Antibody changes against an AraC family transcriptional regulator

The target, an AraC family transcriptional regulator from Enterobacteriaceae, or possibly one domain of it: SPEAIKNSLAVAFLTKIIYQWICLMHAVGKKDPQRRQIEKLIATLHASLQQRWSVADMAATIPCSEAWLRRLFLRYTGKTPKEYYLNARLDLALSLLKQ

The starting antibody Fv: VH: EVQLVESGGGLVQPGGSLRLSCAASGFTVDDYIIHWVRQAPGKGLEWVGWIDPYSGETDYADSVKGRFTISADTSKNTAYLQMNSLRAEDTAVYYCARDAGYIDYWGQGTLVTVSS VL: DIQMTQSPSSLSASVGDRVTITCRASQDGSYFVAWYQQKPGKAPKLLIYSTDTLASGVPSRFSGSGSGTDFTLTISSLQPEDFATYYCQQEGERTFTFGQGTKVEIK

The site is largely helical. Target Arg70, Arg71 and Arg75 form a positively charged patch, with Ala67, Trp68 and Leu74 offering nonpolar surface and a loop around Asp32 nearby. At the start, the three arginines pair with HC Asp52, HC Asp99 and LC Glu91, respectively. HC and LC mark the antibody's heavy and light chains, and residues without either prefix belong to the target. Numbering runs sequentially along each chain.

All structures here are computed, and every verdict on binding comes from a prediction about the interface rather than a measurement. Each candidate is built from and compared with the parent, the best design so far.

1. What does LC Glu93→Phe do? Predicted affinity falls, and the parent stays. Both side chains lie against Trp68 from this CDR-L3 position, so the aromatic ring finds no new partner. Elsewhere, HC Glu57 trades a hydrogen bond to the Ala67 backbone for one to Ser65. These contacts do not clearly explain the decline.

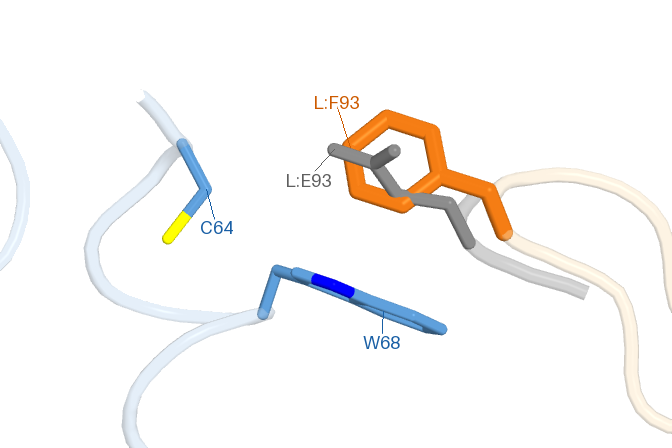
LC Glu93→Phe beside Cys64 and Trp68, with the old side chain gray, the new one orange and target residues blue. Dashes in these pictures mark polar contacts in a single prediction; the text goes by what most predictions agree on, which may be fewer bonds.

2. What follows from shortening an acid in CDR-L3, with LC Glu91→Asp? Computed binding goes up, and this candidate becomes the parent. Glutamate forms a salt bridge only with Arg75, whereas aspartate pairs with both Arg71 and Arg75 and rests against Arg71. The shorter side chain probably places its charge better between the two. LC Ser30 and LC Glu93 also gain hydrogen bonds to Gln34 and Ser65, respectively, while HC Gly101 loses its backbone bond to Arg71.

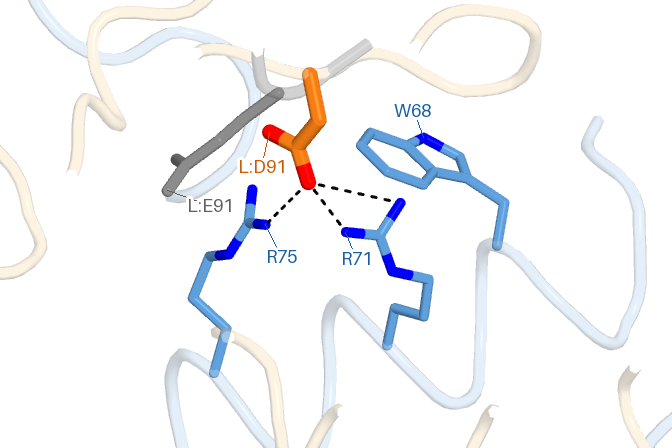
LC Glu91→Asp with target Trp68, Arg71 and Arg75.

3. How do HC Asp30→Pro, HC Asp52→Gly, HC Tyr54→Leu and LC Asp91→Tyr fare together? The candidate underperforms badly in silico and is dropped. It has no reliable pose, so only the parent's contacts offer clues. The changes remove salt bridges to all three arginines, along with a ring that lies against Arg70. Lost charge pairing is a plausible cause, though no single change is isolated.

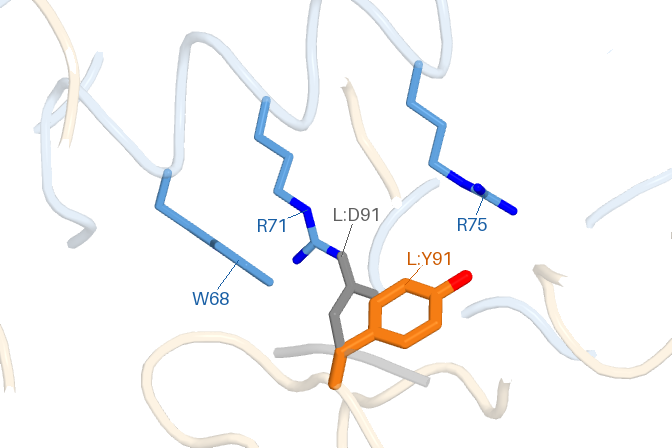
LC Asp91→Tyr with target Trp68, Arg71 and Arg75.

4. What comes of HC Ile33→Trp, LC Phe32→Tyr and LC Gly92→Ser? Predicted affinity rises, and all three are carried forward. In CDR-H1, tryptophan keeps isoleucine's contacts with Ala67 and Arg71, reaches Trp68 and hydrogen-bonds to the Ala67 backbone. In CDR-L1, tyrosine keeps phenylalanine's contact with Arg75, adds packing against Asp32 and Gln34, and hydrogen-bonds to Asp32 and Tyr76. LC Ser92 only grazes Trp68. Rings that both pack and donate hydrogen bonds seem to suit this mixed surface, but the credit belongs to the group.

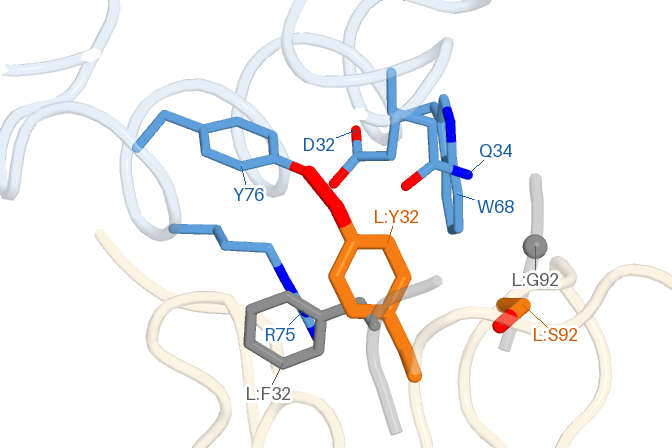
LC Phe32→Tyr and LC Gly92→Ser with target Asp32, Gln34, Trp68, Arg75 and Tyr76.

5. Does one extra methylene matter in HC Asp99→Glu? Computed binding goes down sharply, so aspartate stays. Either acid at this CDR-H3 position lies against Arg71 and forms a salt bridge with it. However, packing is lost between HC Asp31 and Thr80, and between HC Asp52 and Arg70. The longer side chain may shift the heavy chain's fit, although these small losses hardly explain so large a drop.

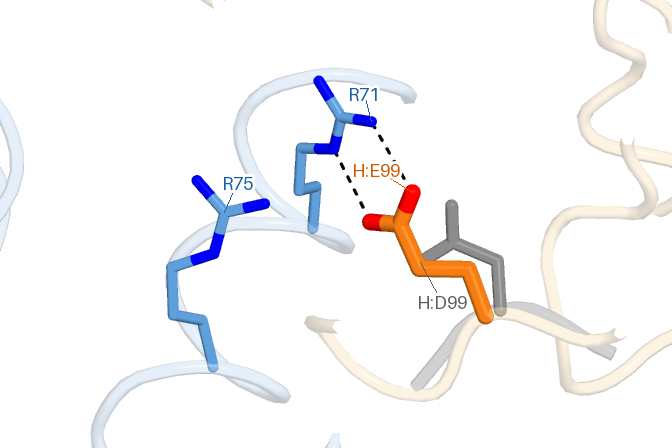
HC Asp99→Glu with target Arg71 and Arg75.

6. What happens when LC Arg94→Lys swaps one basic residue for another? Predicted affinity is essentially unchanged, and the parent is kept. Arginine only brushes Ser65, and lysine makes no consistent target contact. In this parent, the CDR-L3 position appears too loosely engaged for the swap to matter.

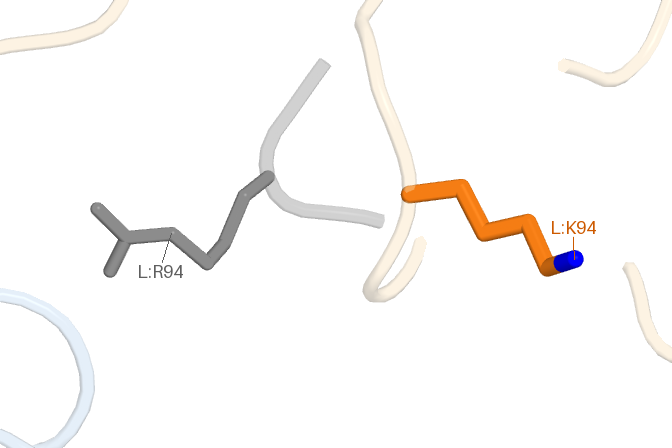
LC Arg94→Lys, with the parent laid onto the candidate's pose and no target residue close enough to draw.

7. What is the effect of HC Ser55→Leu, HC Asp99→Glu and HC Gly101→Trp? Predicted affinity falls steeply, and none is kept. The complex cannot be modelled with confidence. In the parent, HC Ser55 sits at the fringe near Glu66 and Ala67, while the HC Gly101 backbone hydrogen-bonds to Arg75. A bulky ring could crowd that close approach, but HC Asp99→Glu is already costly alone.

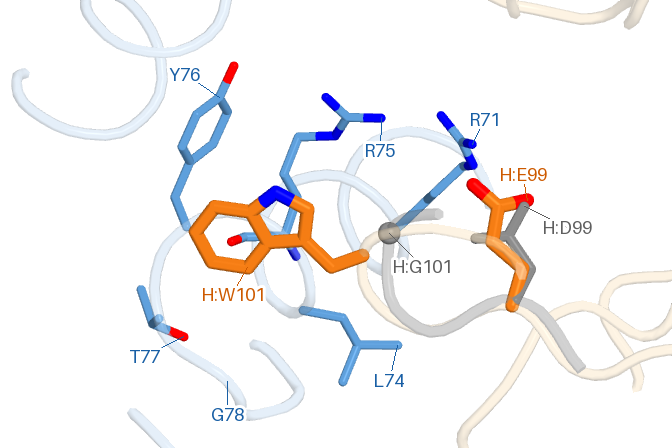
HC Gly101→Trp and HC Asp99→Glu, laid onto the parent's pose near Arg71, Leu74, Arg75 and Tyr76.

8. How does a candidate with HC Trp33→Asp, HC Glu57→His, LC Ser92→Ile and LC Glu93→Val compare? It underperforms in silico by a wide margin and is set aside. No dependable pose emerges. The changes remove the ring spanning Ala67, Trp68 and Arg71, and the glutamate that hydrogen-bonds to Ser65. Since both light-chain residues only skim Trp68 in the parent, the heavy-chain changes are the likelier causes.

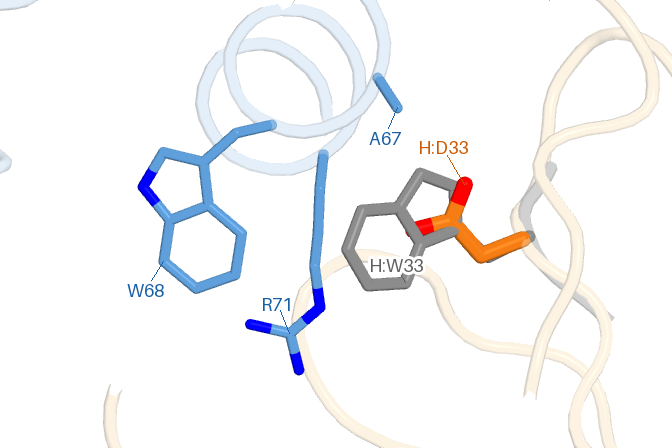
HC Trp33→Asp, laid onto the parent's pose beside Ala67, Trp68 and Arg71.

9. What does HC Gly101→Leu do by itself? Computed binding goes far down, and glycine stays. The parent's CDR-H3 backbone hydrogen-bonds to Arg75 here, but with leucine the antibody has no trustworthy placement. Glycine takes up little room and allows backbone angles that other residues disfavor, and either property could be what this loop needs.

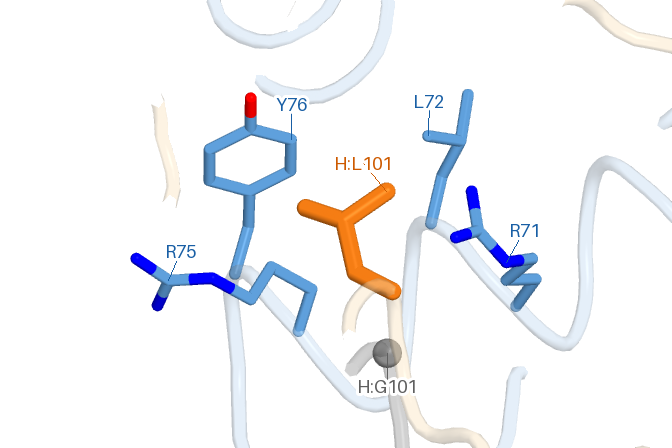
HC Gly101→Leu with target Arg71, Leu72, Arg75 and Tyr76.

10. Where do HC Asp31→Gln, HC Trp33→Ile, HC Glu57→Thr and HC Ala100→Trp lead? To a large fall in predicted affinity, so the parent stands. The antibody adopts a different pose. HC Ile33 retains only the Trp68 contact, HC Thr57 loses Ser65 and Ala67, and HC Gln31 leaves Thr80. HC Trp100 meets Arg70, whereas alanine lightly touches Leu74 and Arg75. That new contact apparently cannot make up for the lost hold around Ala67.

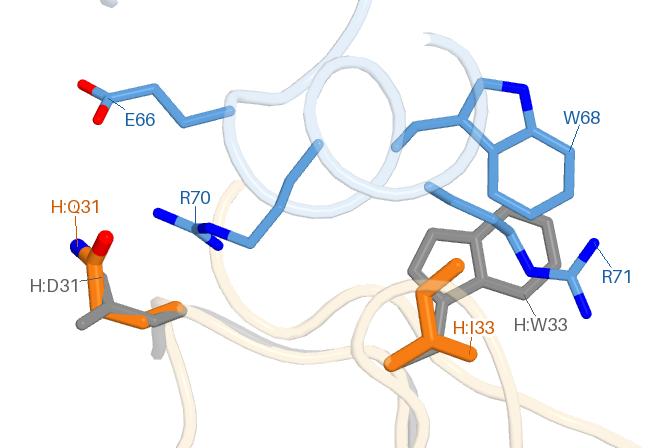
HC Trp33→Ile and HC Asp31→Gln near Glu66, Trp68, Arg70 and Arg71, with the parent laid onto the candidate's pose.

11. What results from HC Gly56→Asp, LC Gly29→Ile, LC Ser50→Thr and LC Arg94→Lys? This candidate outperforms the parent in silico and replaces it. LC Lys94 now hydrogen-bonds to Ser65 and lies against Trp68, where arginine makes only a glancing contact with Ser65. LC Thr50 grazes Asp32 as well as Arg75, and the other two positions have no lasting target contact before or after. Elsewhere, LC Asp91 packs against Arg71 again, and HC Asp31 loosens from Thr80. Because lysine alone is neutral in candidate 6, its companions seem to matter, perhaps by adjusting loop shape.

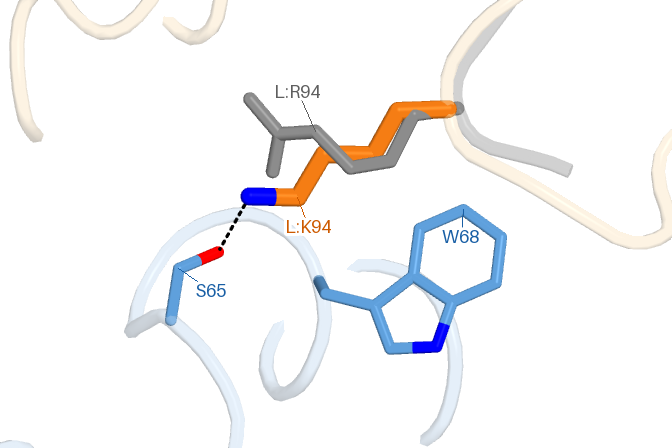
LC Arg94→Lys with target Ser65 and Trp68.

12. What about HC Asp31→Phe, HC Glu57→Tyr, HC Gly101→Leu and LC Tyr49→Pro? Computed binding goes down heavily, and the set is discarded. The pose is uncertain, as it is with HC Gly101→Leu alone, which may suffice to explain the result. Replacing HC Glu57 also puts its bond to Ser65 at risk. LC Tyr49 has no stable target contact, but proline could distort the framework there.

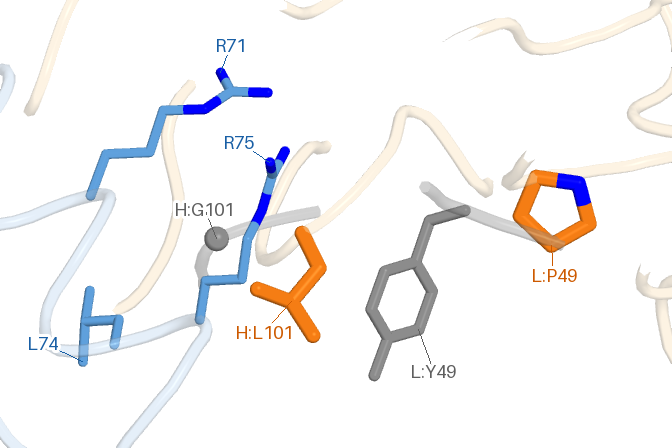
HC Gly101→Leu and LC Tyr49→Pro with target Arg71, Leu74 and Arg75.

13. How does the design respond to HC Trp33→Asp, HC Tyr54→Asp, LC Thr50→Ser and LC Asp91→Glu? Predicted affinity falls a long way, leaving the parent in place. The new contacts cannot be assigned reliably. Two rings that cover Ala67, Trp68, Arg70 and Arg71 between them are gone, and the change from candidate 2 is reversed; the CDR-L2 threonine is only a marginal contact. Extra negative charge seems no substitute for fit, even against an arginine-rich site.

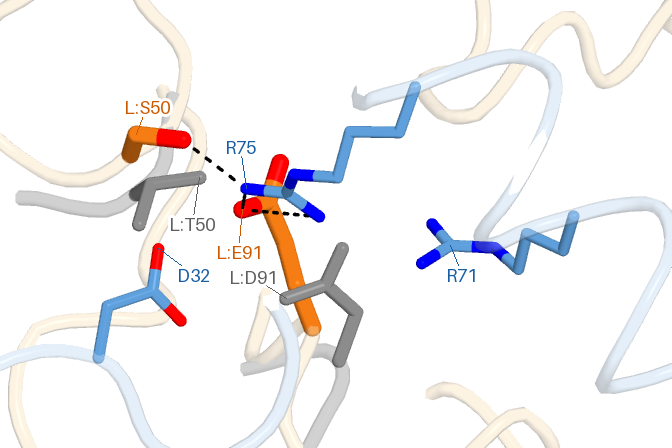
LC Asp91→Glu and LC Thr50→Ser with target Asp32, Arg71 and Arg75.

14. What do HC Tyr32→Met, LC Tyr31→Thr, LC Ser92→Phe and LC Lys94→Arg add up to? Computed binding stays about level, and the parent is retained. The tyrosines' contacts with Leu74 and Lys31, respectively, fade to light touches. LC Phe92 remains as peripheral as serine, and LC Arg94 keeps lysine's contacts with Ser65 and Trp68. Gains elsewhere may offset the losses: the HC Asp31 backbone bonds to Arg70, HC Glu57 bonds to the Ala67 backbone, and LC Phe96 meets Trp68.

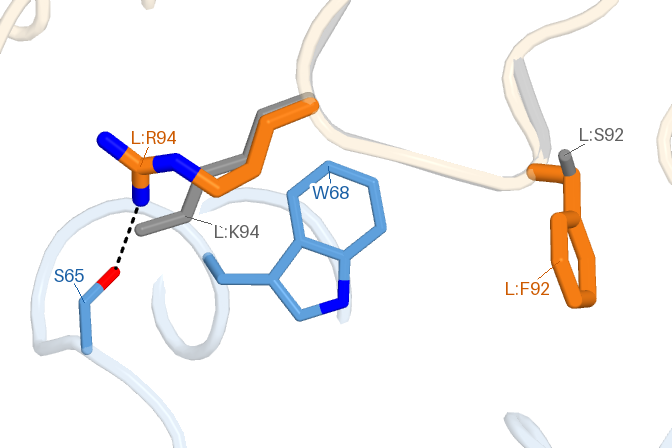
LC Lys94→Arg and LC Ser92→Phe with target Ser65 and Trp68.

15. What happens with HC Tyr32→Phe, LC Tyr32→Asn and LC Asp91→Pro? The candidate greatly underperforms in silico and goes no further. HC Phe32 preserves the Leu74 contact, but LC Asn32 loses tyrosine's packing and hydrogen bonds with Asp32 and Gln34. LC Pro91 offers backbone hydrogen bonds to Arg71 and Arg75 in place of two salt bridges. The light-chain changes probably dominate, since a neutral backbone cannot balance the arginines' charge.

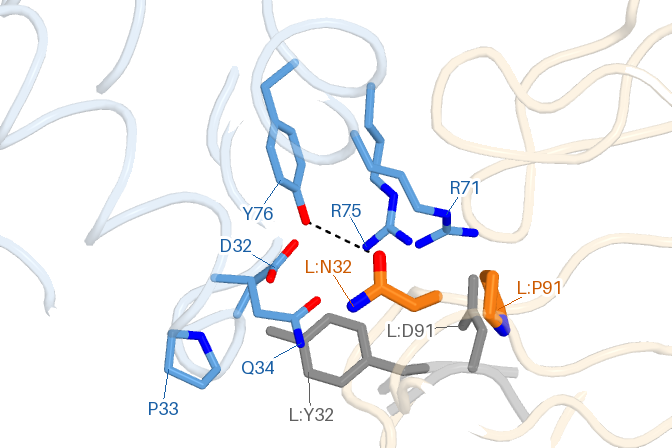
LC Tyr32→Asn and LC Asp91→Pro with target Asp32, Gln34, Arg71 and Arg75.

16. How do HC Asp52→Leu, HC Tyr54→Gln, HC Asp99→Ser and LC Asp91→Asn perform? Predicted affinity falls drastically, and the parent remains. There is no convincing pose to inspect. The three aspartates that pair with Arg70, Arg71 and Arg75 all become neutral, and the ring against Arg70 disappears. Serine and asparagine can hydrogen-bond but cannot form salt bridges, so the result is consistent with a need for charge pairing, without showing which pair matters most.

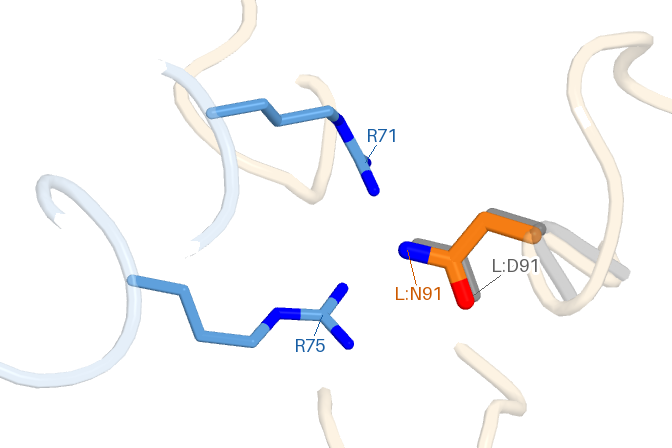
LC Asp91→Asn, laid onto the parent's pose beside Arg71 and Arg75.

17. What does the single change LC Tyr32→Ile do? Computed binding goes down, so tyrosine stays. Tyrosine lies against Asp32 and Gln34, hydrogen-bonding to the former and to the backbone of the latter. Isoleucine instead settles against Arg75, as does LC Thr50, and LC Lys94 loses its bond to Ser65. A shorter, nonpolar side chain apparently cannot hold the target loop.

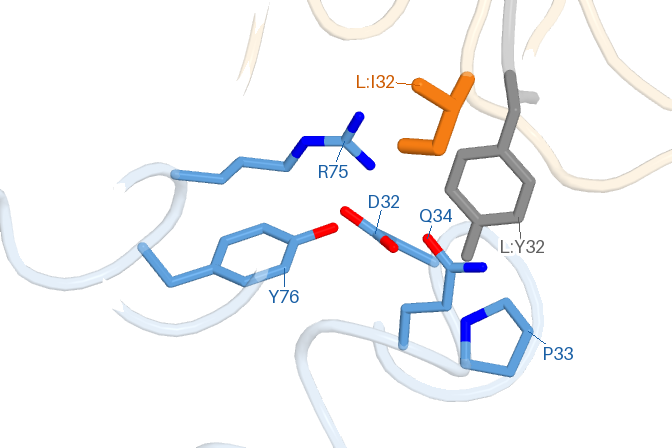
LC Tyr32→Ile with target Asp32, Pro33, Gln34, Arg75 and Tyr76.

The best design overall is candidate 11, which far outperforms the start in silico and has a confidently modelled interface. It carries HC Ile33→Trp, HC Gly56→Asp, LC Gly29→Ile, LC Phe32→Tyr, LC Ser50→Thr, LC Glu91→Asp, LC Gly92→Ser and LC Arg94→Lys.

Its sequence is: VH: EVQLVESGGGLVQPGGSLRLSCAASGFTVDDYWIHWVRQAPGKGLEWVGWIDPYSDETDYADSVKGRFTISADTSKNTAYLQMNSLRAEDTAVYYCARDAGYIDYWGQGTLVTVSS VL: DIQMTQSPSSLSASVGDRVTITCRASQDISYYVAWYQQKPGKAPKLLIYTTDTLASGVPSRFSGSGSGTDFTLTISSLQPEDFATYYCQQDSEKTFTFGQGTKVEIK

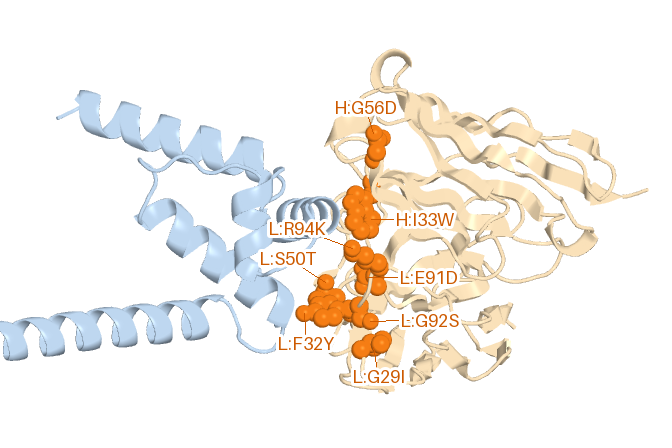
The whole final complex, with the target pale blue, the antibody pale orange and side chains that differ from the start as orange spheres.

Against this target, the predictions favor short acids placed closely against the arginines: HC Asp52 at Arg70, HC Asp99 at Arg71, and LC Asp91 at both Arg71 and Arg75. Single changes favor aspartate over glutamate at the latter two positions, while the case for HC Asp52 rests on contacts and grouped changes. They also favor keeping HC Gly101, whose backbone meets Arg75.

Around these charges, the predictions favor aromatic residues that can hydrogen-bond: LC Tyr32 at Asp32 and Gln34, and HC Trp33 across Ala67, Trp68 and Arg71, though the tryptophan is never tested alone. HC Trp50, HC Tyr54 and LC Phe96 add packing, and HC Glu57 bonds to Ser65. HC Tyr32, LC Tyr31 and LC Ser92 appear more tolerant of change, and LC position 94 accepts lysine or arginine. The changes to avoid, by these predictions, are neutralizing or lengthening the central acids, trading the central rings for small or acidic side chains, and adding bulk at HC Gly101.